The starting design is a nanobody that finds no reliably modelled position on its target, bacterial uroporphyrinogen-III C-methyltransferase. All structures and binding effects described here are computed, and none is measured.

Target sequence: MSKPVQLMRVYDAQPPFSSPTFLVDRLWPRGIAKSRLPGVVWLKDVAPGHELRRWFHANPVQWETFVGMYRAELSQHTEWRPLVALLRQPQPITLLYGSRDTERNHAMVLRDFLMEQVALSECE

Starting nanobody: QVQLQESGGGLVQAGGSLRLSCAASGITISTAILAWYRQTPGKQRERIAIILPDGRTKYVDSVKGRFTISRDDAKNTMYLQMNSLIPEDTAVYYCNLKRYTNYGEAEFWGRGTQVTVSS

Numbering runs sequentially along each chain rather than following an antibody scheme. Each candidate is built on, and compared with, the best design so far, called the reference. Edited residues belong to the binder and their contact partners to the target; other binder residues are marked as such.

What does Thr101→Ser/Tyr103→Glu do in the CDR3 loop, where neither residue has dependable contacts yet?

Result: Predicted affinity increases, and this candidate becomes the reference. Ser101 makes a backbone hydrogen bond to Arg111, while Glu103 grazes Met1 and Lys3. An acid may suit these basic surroundings, though neither edit is tested alone.

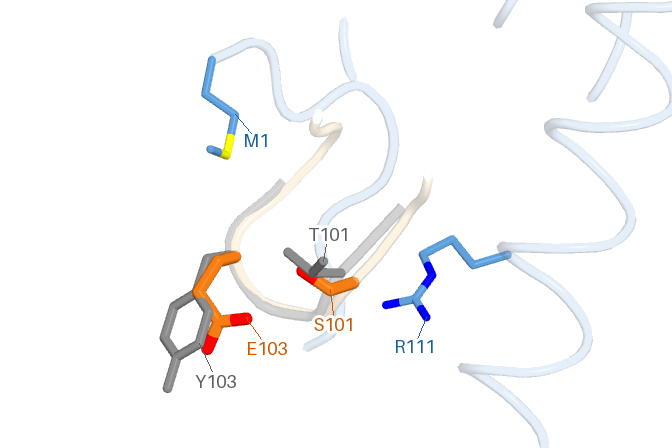
Thr101→Ser/Tyr103→Glu near target Met1 and Arg111, with old side chains gray, new ones orange and target residues blue. The close-ups each come from a single predicted structure, whose polar contacts are dashed; the text counts only contacts that most of the models share.

What follows from Ile50→Leu/Glu105→Tyr? Ile50, in CDR2, rests on Ala119, and Glu105, in CDR3, hydrogen-bonds to Ser2.

Result: The pair is predicted to improve binding greatly and is carried forward. Leu50 reaches Leu120 as well as Ala119. Tyr105 keeps a backbone bond with Ser2 and lies against Pro4 and Met115, where binder Tyr100 and Ile33, respectively, also gain contact. Covering more nonpolar surface probably helps.

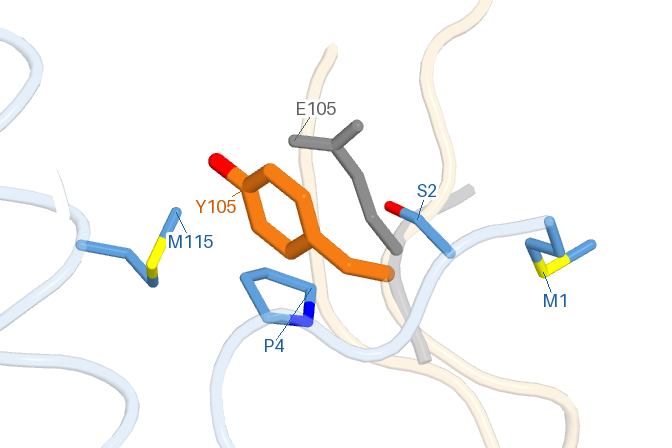
Glu105→Tyr beside target Met1, Ser2, Pro4 and Met115.

How does Leu50→Pro/Gly104→Asp fare? Leu50 covers Ala119 and Leu120, while Gly104 in CDR3 only skims the target's first three residues.

Result: Predicted affinity increases sharply, giving a new reference. The nanobody shifts: Pro50 adds Cys123 to its partners, binder Arg47 meets Glu122, and binder Arg56 forms a salt bridge with Glu116. Asp104 has no lasting contact. Proline's compact ring may seat the binder better against this helix.

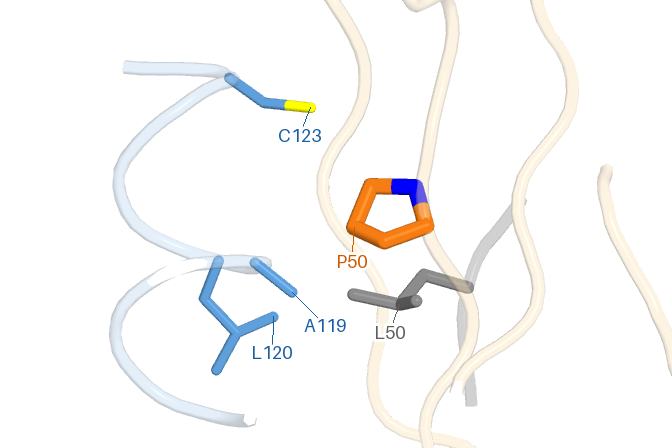
Leu50→Pro with target Ala119, Leu120 and Cys123.

What about Pro50→Leu/Tyr100→Phe? Pro50 touches Ala119, Leu120 and Cys123. Tyr100, in CDR3, lies against Lys3, Arg111 and Met115 and hydrogen-bonds to the Val5 backbone.

Result: Predicted affinity decreases steeply, so the reference stays. Leu50 misses Cys123, Phe100 lacks the Val5 bond, and binder Arg56 loses its salt bridge. This candidate alone cannot say which loss matters.

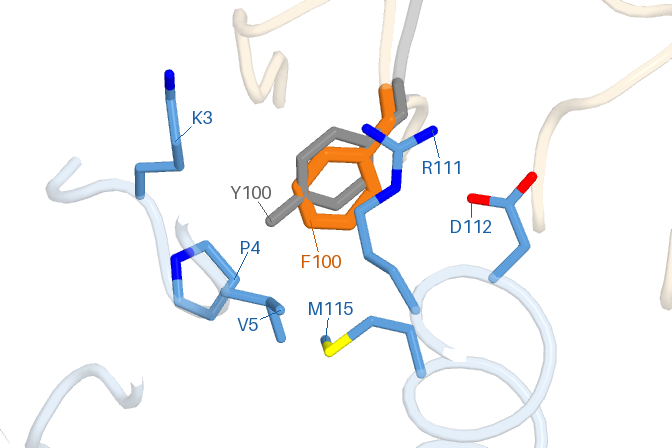
Tyr100→Phe among target Lys3, Pro4, Val5, Arg111 and Met115.

And Asp54→Ser/Tyr100→Phe? Asp54, in CDR2, has no stable partner, while Tyr100 supplies its ring contacts and the Val5 bond.

Result: Predicted affinity is about level, and the edits are not kept. Ser54 stays clear of the target, and Phe100 retains the ring contacts and adds Pro4. The Val5 bond and the salt bridge from binder Arg56 again disappear, so both seem dispensable. That points to losing Pro50 as the previous candidate's main problem.

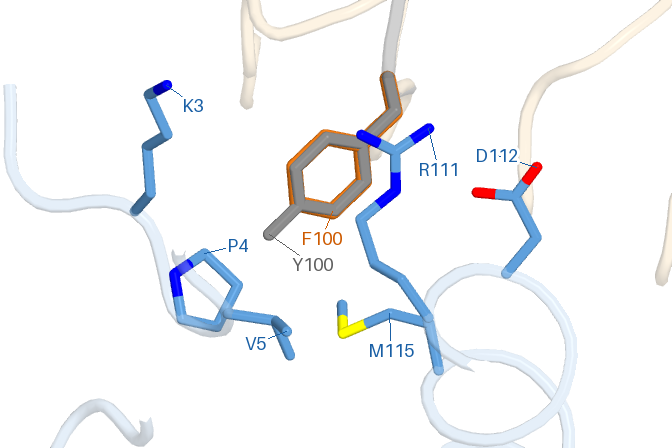
Tyr100→Phe with target Lys3, Pro4, Val5, Arg111 and Met115.

How does CDR2 respond to Thr57→Ile/Lys58→Tyr? Thr57 brushes Leu120. Lys58 lies along Cys123 and Glu124, forming a salt bridge with the latter.

Result: These edits are predicted to impair binding severely. Ile57 still only brushes Leu120, while Tyr58 contacts Leu120, Ser121 and Glu122, hydrogen-bonding to the last. Binder Pro50 loses Leu120 and Cys123. A neutral, bulky ring probably suits the target's acidic end less well than lysine.

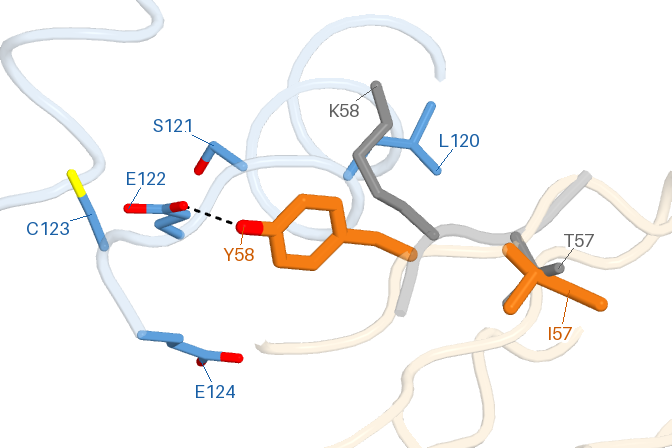
Thr57→Ile/Lys58→Tyr along target Leu120 to Glu124.

What happens with Leu52→Asn/Tyr105→Val? Leu52, in CDR2, sits on Glu116 and Leu120, and Tyr105 now rests on Lys3 and Pro4.

Result: There is a large decrease in predicted affinity, and the binder sits differently. Asn52 hydrogen-bonds to the backbone of Leu120 and Cys123, while Val105 touches only Pro4. The new bonds apparently fail to repay the loss of nonpolar bulk.

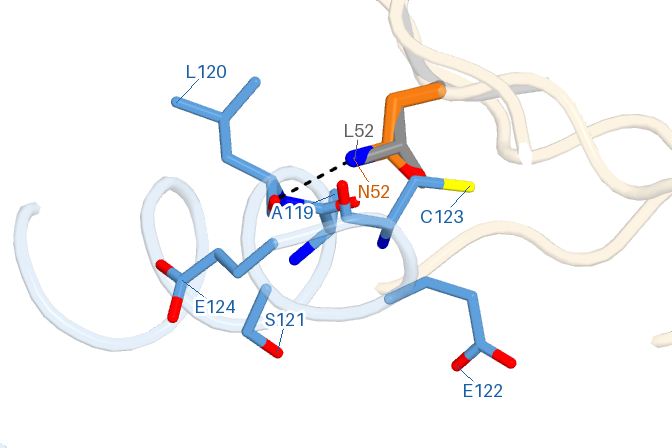
Leu52→Asn near target Ala119 to Glu124, with the old binder laid onto the new pose.

What is the effect of Ile33→Val/Leu52→Val? Ile33, in CDR1, contacts Met115 and Glu116, and Leu52 contacts Glu116 and Leu120.

Result: Predicted affinity hardly moves, and the reference stands. Val33 gives up Met115, but Val52 keeps both partners, and binder Pro53 and Arg56 add contacts to the same helix. Smaller side chains seem acceptable here when they remain nonpolar.

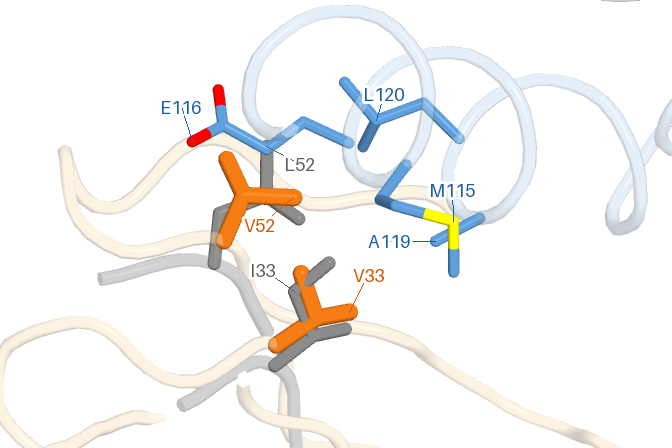
Ile33→Val/Leu52→Val against target Met115, Glu116, Ala119 and Leu120.

Where does Arg56→Asn/Asn102→Val lead? Arg56, in CDR2, pairs with Glu116 but lies near the similarly charged Arg71. Asn102, in CDR3, makes a backbone hydrogen bond to Arg111.

Result: Predicted binding is essentially unchanged, so neither edit is adopted. Asn56 merely grazes Leu120, shedding an attraction and a repulsion that may have offset each other. Val102 preserves the backbone bond and touches the target's Glu103.

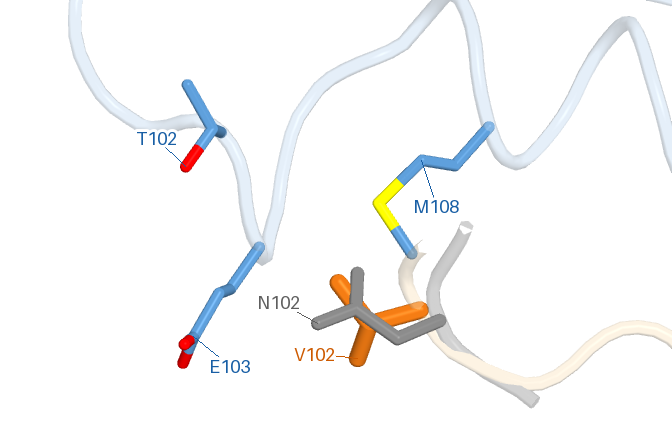
Asn102→Val near target Thr102, Glu103 and Met108.

What comes of Thr57→Ile/Tyr105→Leu, given Thr57's faint touch on Leu120 and Tyr105's contacts with Lys3 and Pro4?

Result: Predicted affinity decreases markedly. Ile57 has no steady partner. Leu105 holds Pro4 and gains a backbone bond with Ser2 but loses Lys3, as does binder Glu103. The aromatic ring may help hold the target's N-terminal stretch, although Ile57 could share the blame.

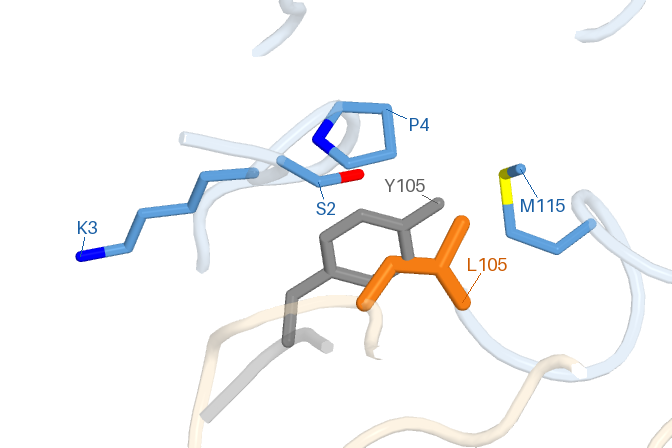
Tyr105→Leu beside target Ser2, Lys3, Pro4 and Met115.

How does Pro50→Ile/Asn102→Ile compare? Pro50 spans Ala119, Leu120 and Cys123, and Asn102 bonds to Arg111 through its backbone.

Result: The candidate is predicted to impair binding heavily, and no reliable placement emerges. Because the similar valine is tolerated at 102, losing proline is the likelier cause.

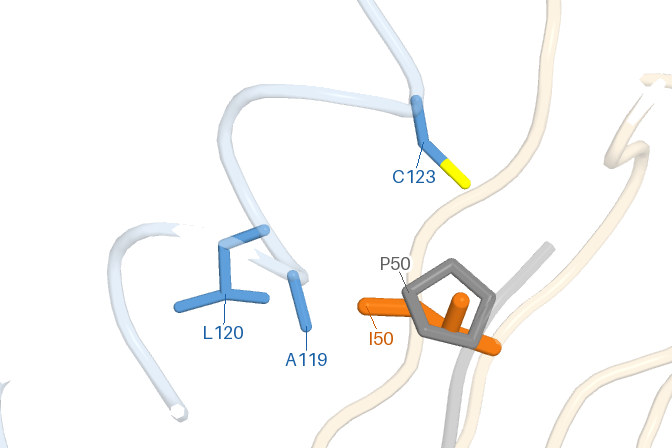
Pro50→Ile with target Ala119, Leu120 and Cys123.

What does Tyr100→Val/Asn102→Gly bring? Tyr100 engages Lys3, Val5, Arg111 and Met115, while Asn102 also holds Arg111.

Result: Predicted affinity decreases substantially. Val100 reaches only Met115 and Gly102 scarcely meets Arg111, although binder Ser101 gains a hydrogen bond to Asp112. Valine probably cannot fill the ring's space, and glycine may loosen the loop.

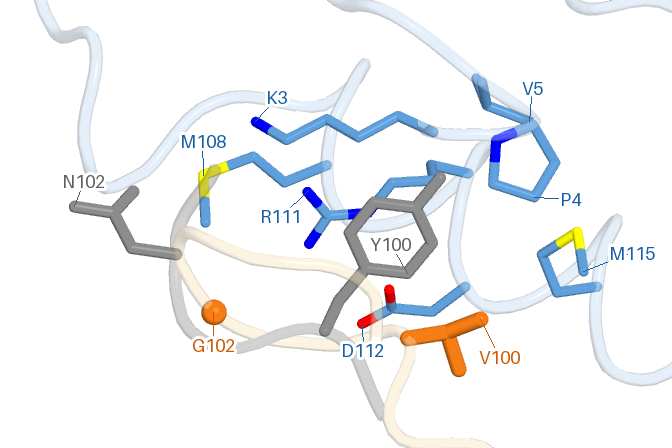
Tyr100→Val/Asn102→Gly near target Lys3, Val5, Arg111, Asp112 and Met115.

What happens to CDR2 with Arg56→Tyr/Tyr59→Asn? Arg56 sits by Glu116 and Arg71, and Tyr59 makes only glancing contact with Cys123.

Result: The pair is predicted to impair binding strongly. Tyr56 rests on Leu120, and Asn59 still grazes Cys123. These contacts do not explain the drop, since the salt bridge has been lost before without cost.

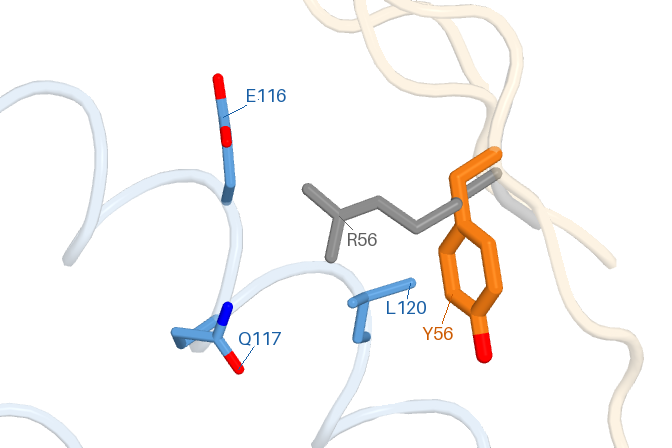
Arg56→Tyr beside target Glu116, Gln117 and Leu120.

How about Arg56→Lys/Glu103→Ile? Arg56 bridges to Glu116, and the binder's Glu103 makes a backbone hydrogen bond to Lys3.

Result: Predicted affinity holds roughly steady, leaving the reference in place. Lys56 lies on Leu120, and Ile103 retains the Lys3 bond. A bond made by the backbone can survive a change of side chain, and the acid at 103 appears unnecessary in this setting.

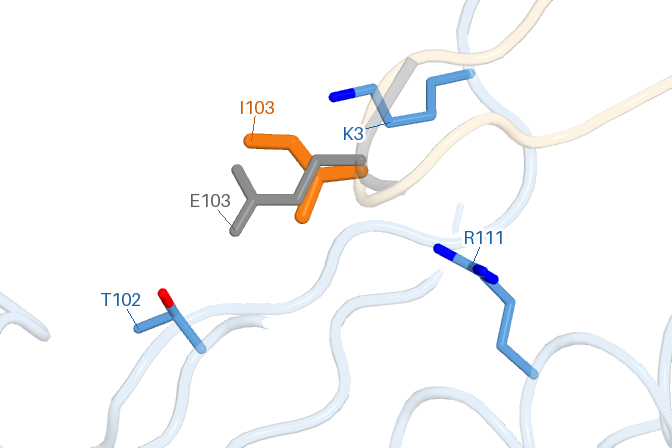
Glu103→Ile near target Lys3, Thr102 and Arg111.

What is the outcome of Asn102→Phe/Tyr105→Glu, where Asn102 bonds to Arg111 and Tyr105 covers Lys3 and Pro4?

Result: Predicted affinity decreases greatly, and the binder's position becomes uncertain. Glutamate is probably a poor cover for Pro4, and phenylalanine may crowd the loop.

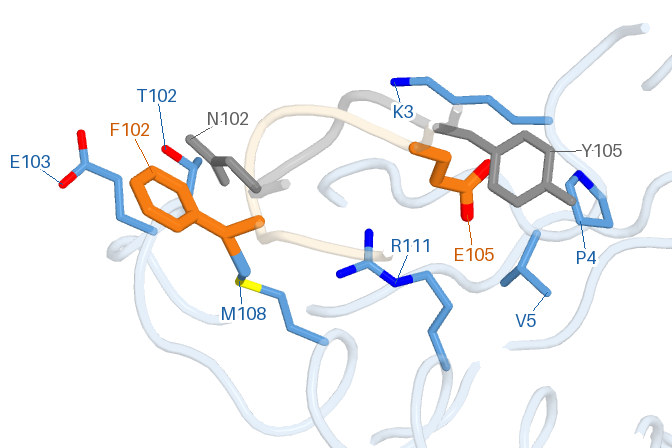
Asn102→Phe/Tyr105→Glu with target Lys3, Pro4, Met108 and Arg111.

What follows Tyr100→Ile/Tyr105→Met? Both tyrosines touch Lys3, with Tyr100 also reaching Val5, Arg111 and Met115, and Tyr105 reaching Pro4.

Result: Replacing both rings is predicted to impair binding severely, leaving no trustworthy pose. The replacements are nonpolar, which suggests that aromatic size and shape matter in at least one position.

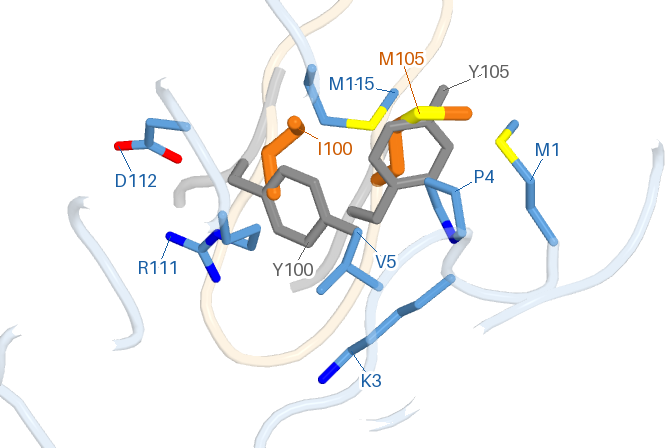
Tyr100→Ile/Tyr105→Met among target Lys3, Pro4, Val5, Arg111 and Met115.

How does Glu103→Asp/Tyr105→Glu perform? The binder's Glu103 bonds to Lys3 through its backbone, and Tyr105 lies over Lys3 and Pro4.

Result: Again predicted affinity decreases steeply, with no settled placement. Position 103 accepts even isoleucine, so the missing Tyr105 is the stronger suspect.

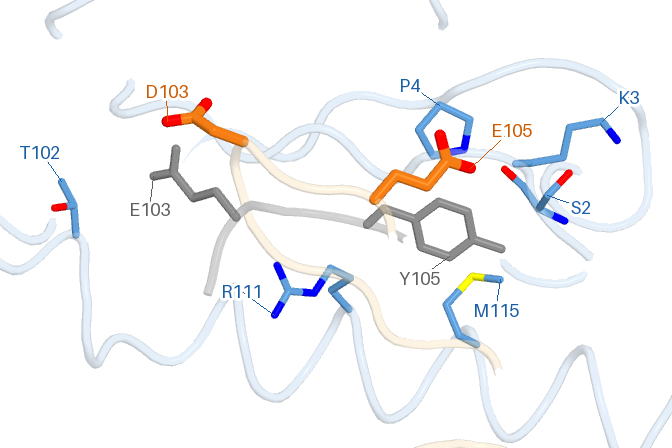
Glu103→Asp/Tyr105→Glu near target Ser2, Lys3, Pro4 and Arg111.

What does Leu52→Asn/Lys58→Tyr do? Leu52 rests on Glu116 and Leu120, while Lys58 touches Cys123 and pairs with Glu124.

Result: A large decrease in affinity is predicted, and the complex cannot be modelled with confidence. Removing a nonpolar contact and a salt bridge together plausibly undermines CDR2, though their shares are unknown.

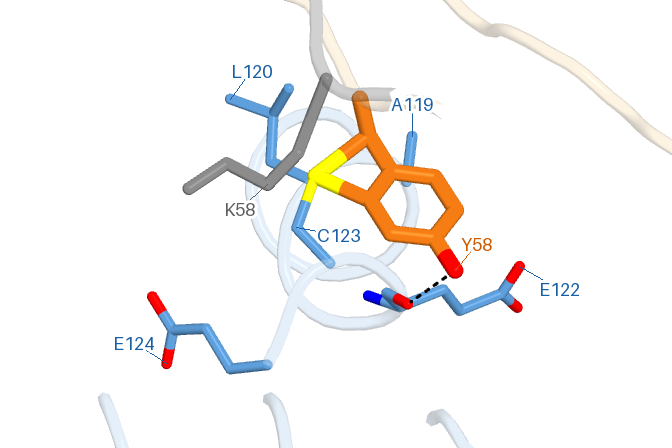
Lys58→Tyr beside target Leu120, Glu122, Cys123 and Glu124.

The best design overall is the third candidate, with a confidently modelled interface and far higher predicted affinity than the start. Its net edits are Ile50→Pro/Thr101→Ser/Tyr103→Glu/Gly104→Asp/Glu105→Tyr.

Final nanobody: QVQLQESGGGLVQAGGSLRLSCAASGITISTAILAWYRQTPGKQRERIAPILPDGRTKYVDSVKGRFTISRDDAKNTMYLQMNSLIPEDTAVYYCNLKRYSNEDYAEFWGRGTQVTVSS

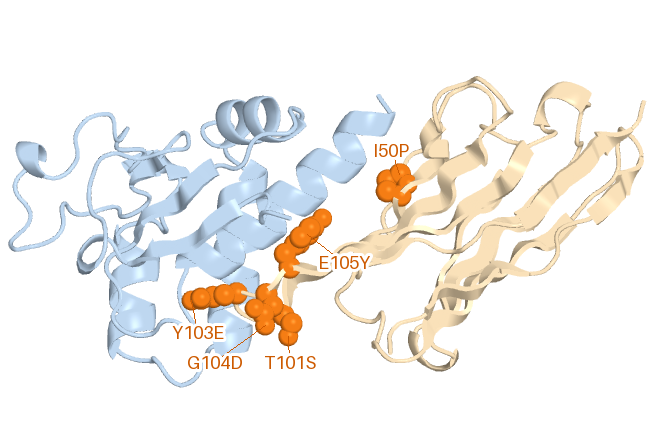
The whole final complex, with the target pale blue, the binder pale orange and side chains that differ from the start as orange spheres.

The predictions favor a binder that grips both the target's C-terminal helix and its neighboring N-terminal stretch. On the helix, they favor proline at binder position 50 against Ala119, Leu120 and Cys123, and nonpolar side chains at 33 and 52, where valine also serves. Binder Arg47, in the framework, and Lys58 supply positive charge for the target's Glu122 and Glu124, though Arg47 is never varied. In CDR3, the favored features are an aromatic ring at 100, tyrosine or phenylalanine, against Lys3, Arg111 and Met115, and tyrosine at 105 over Lys3 and Pro4. Positions 102 and 103 bond through their backbones and allow some variation, as do 54 and 56.

The predictions disfavor replacing Pro50, removing either CDR3 ring, and placing asparagine at 52 or tyrosine at 58. Ile57, the Tyr56/Asn59 pair, and glycine, isoleucine or phenylalanine at 102 also appear only in candidates predicted to bind far more weakly. Because every edit is tested with a partner, these preferences for single positions remain inferences.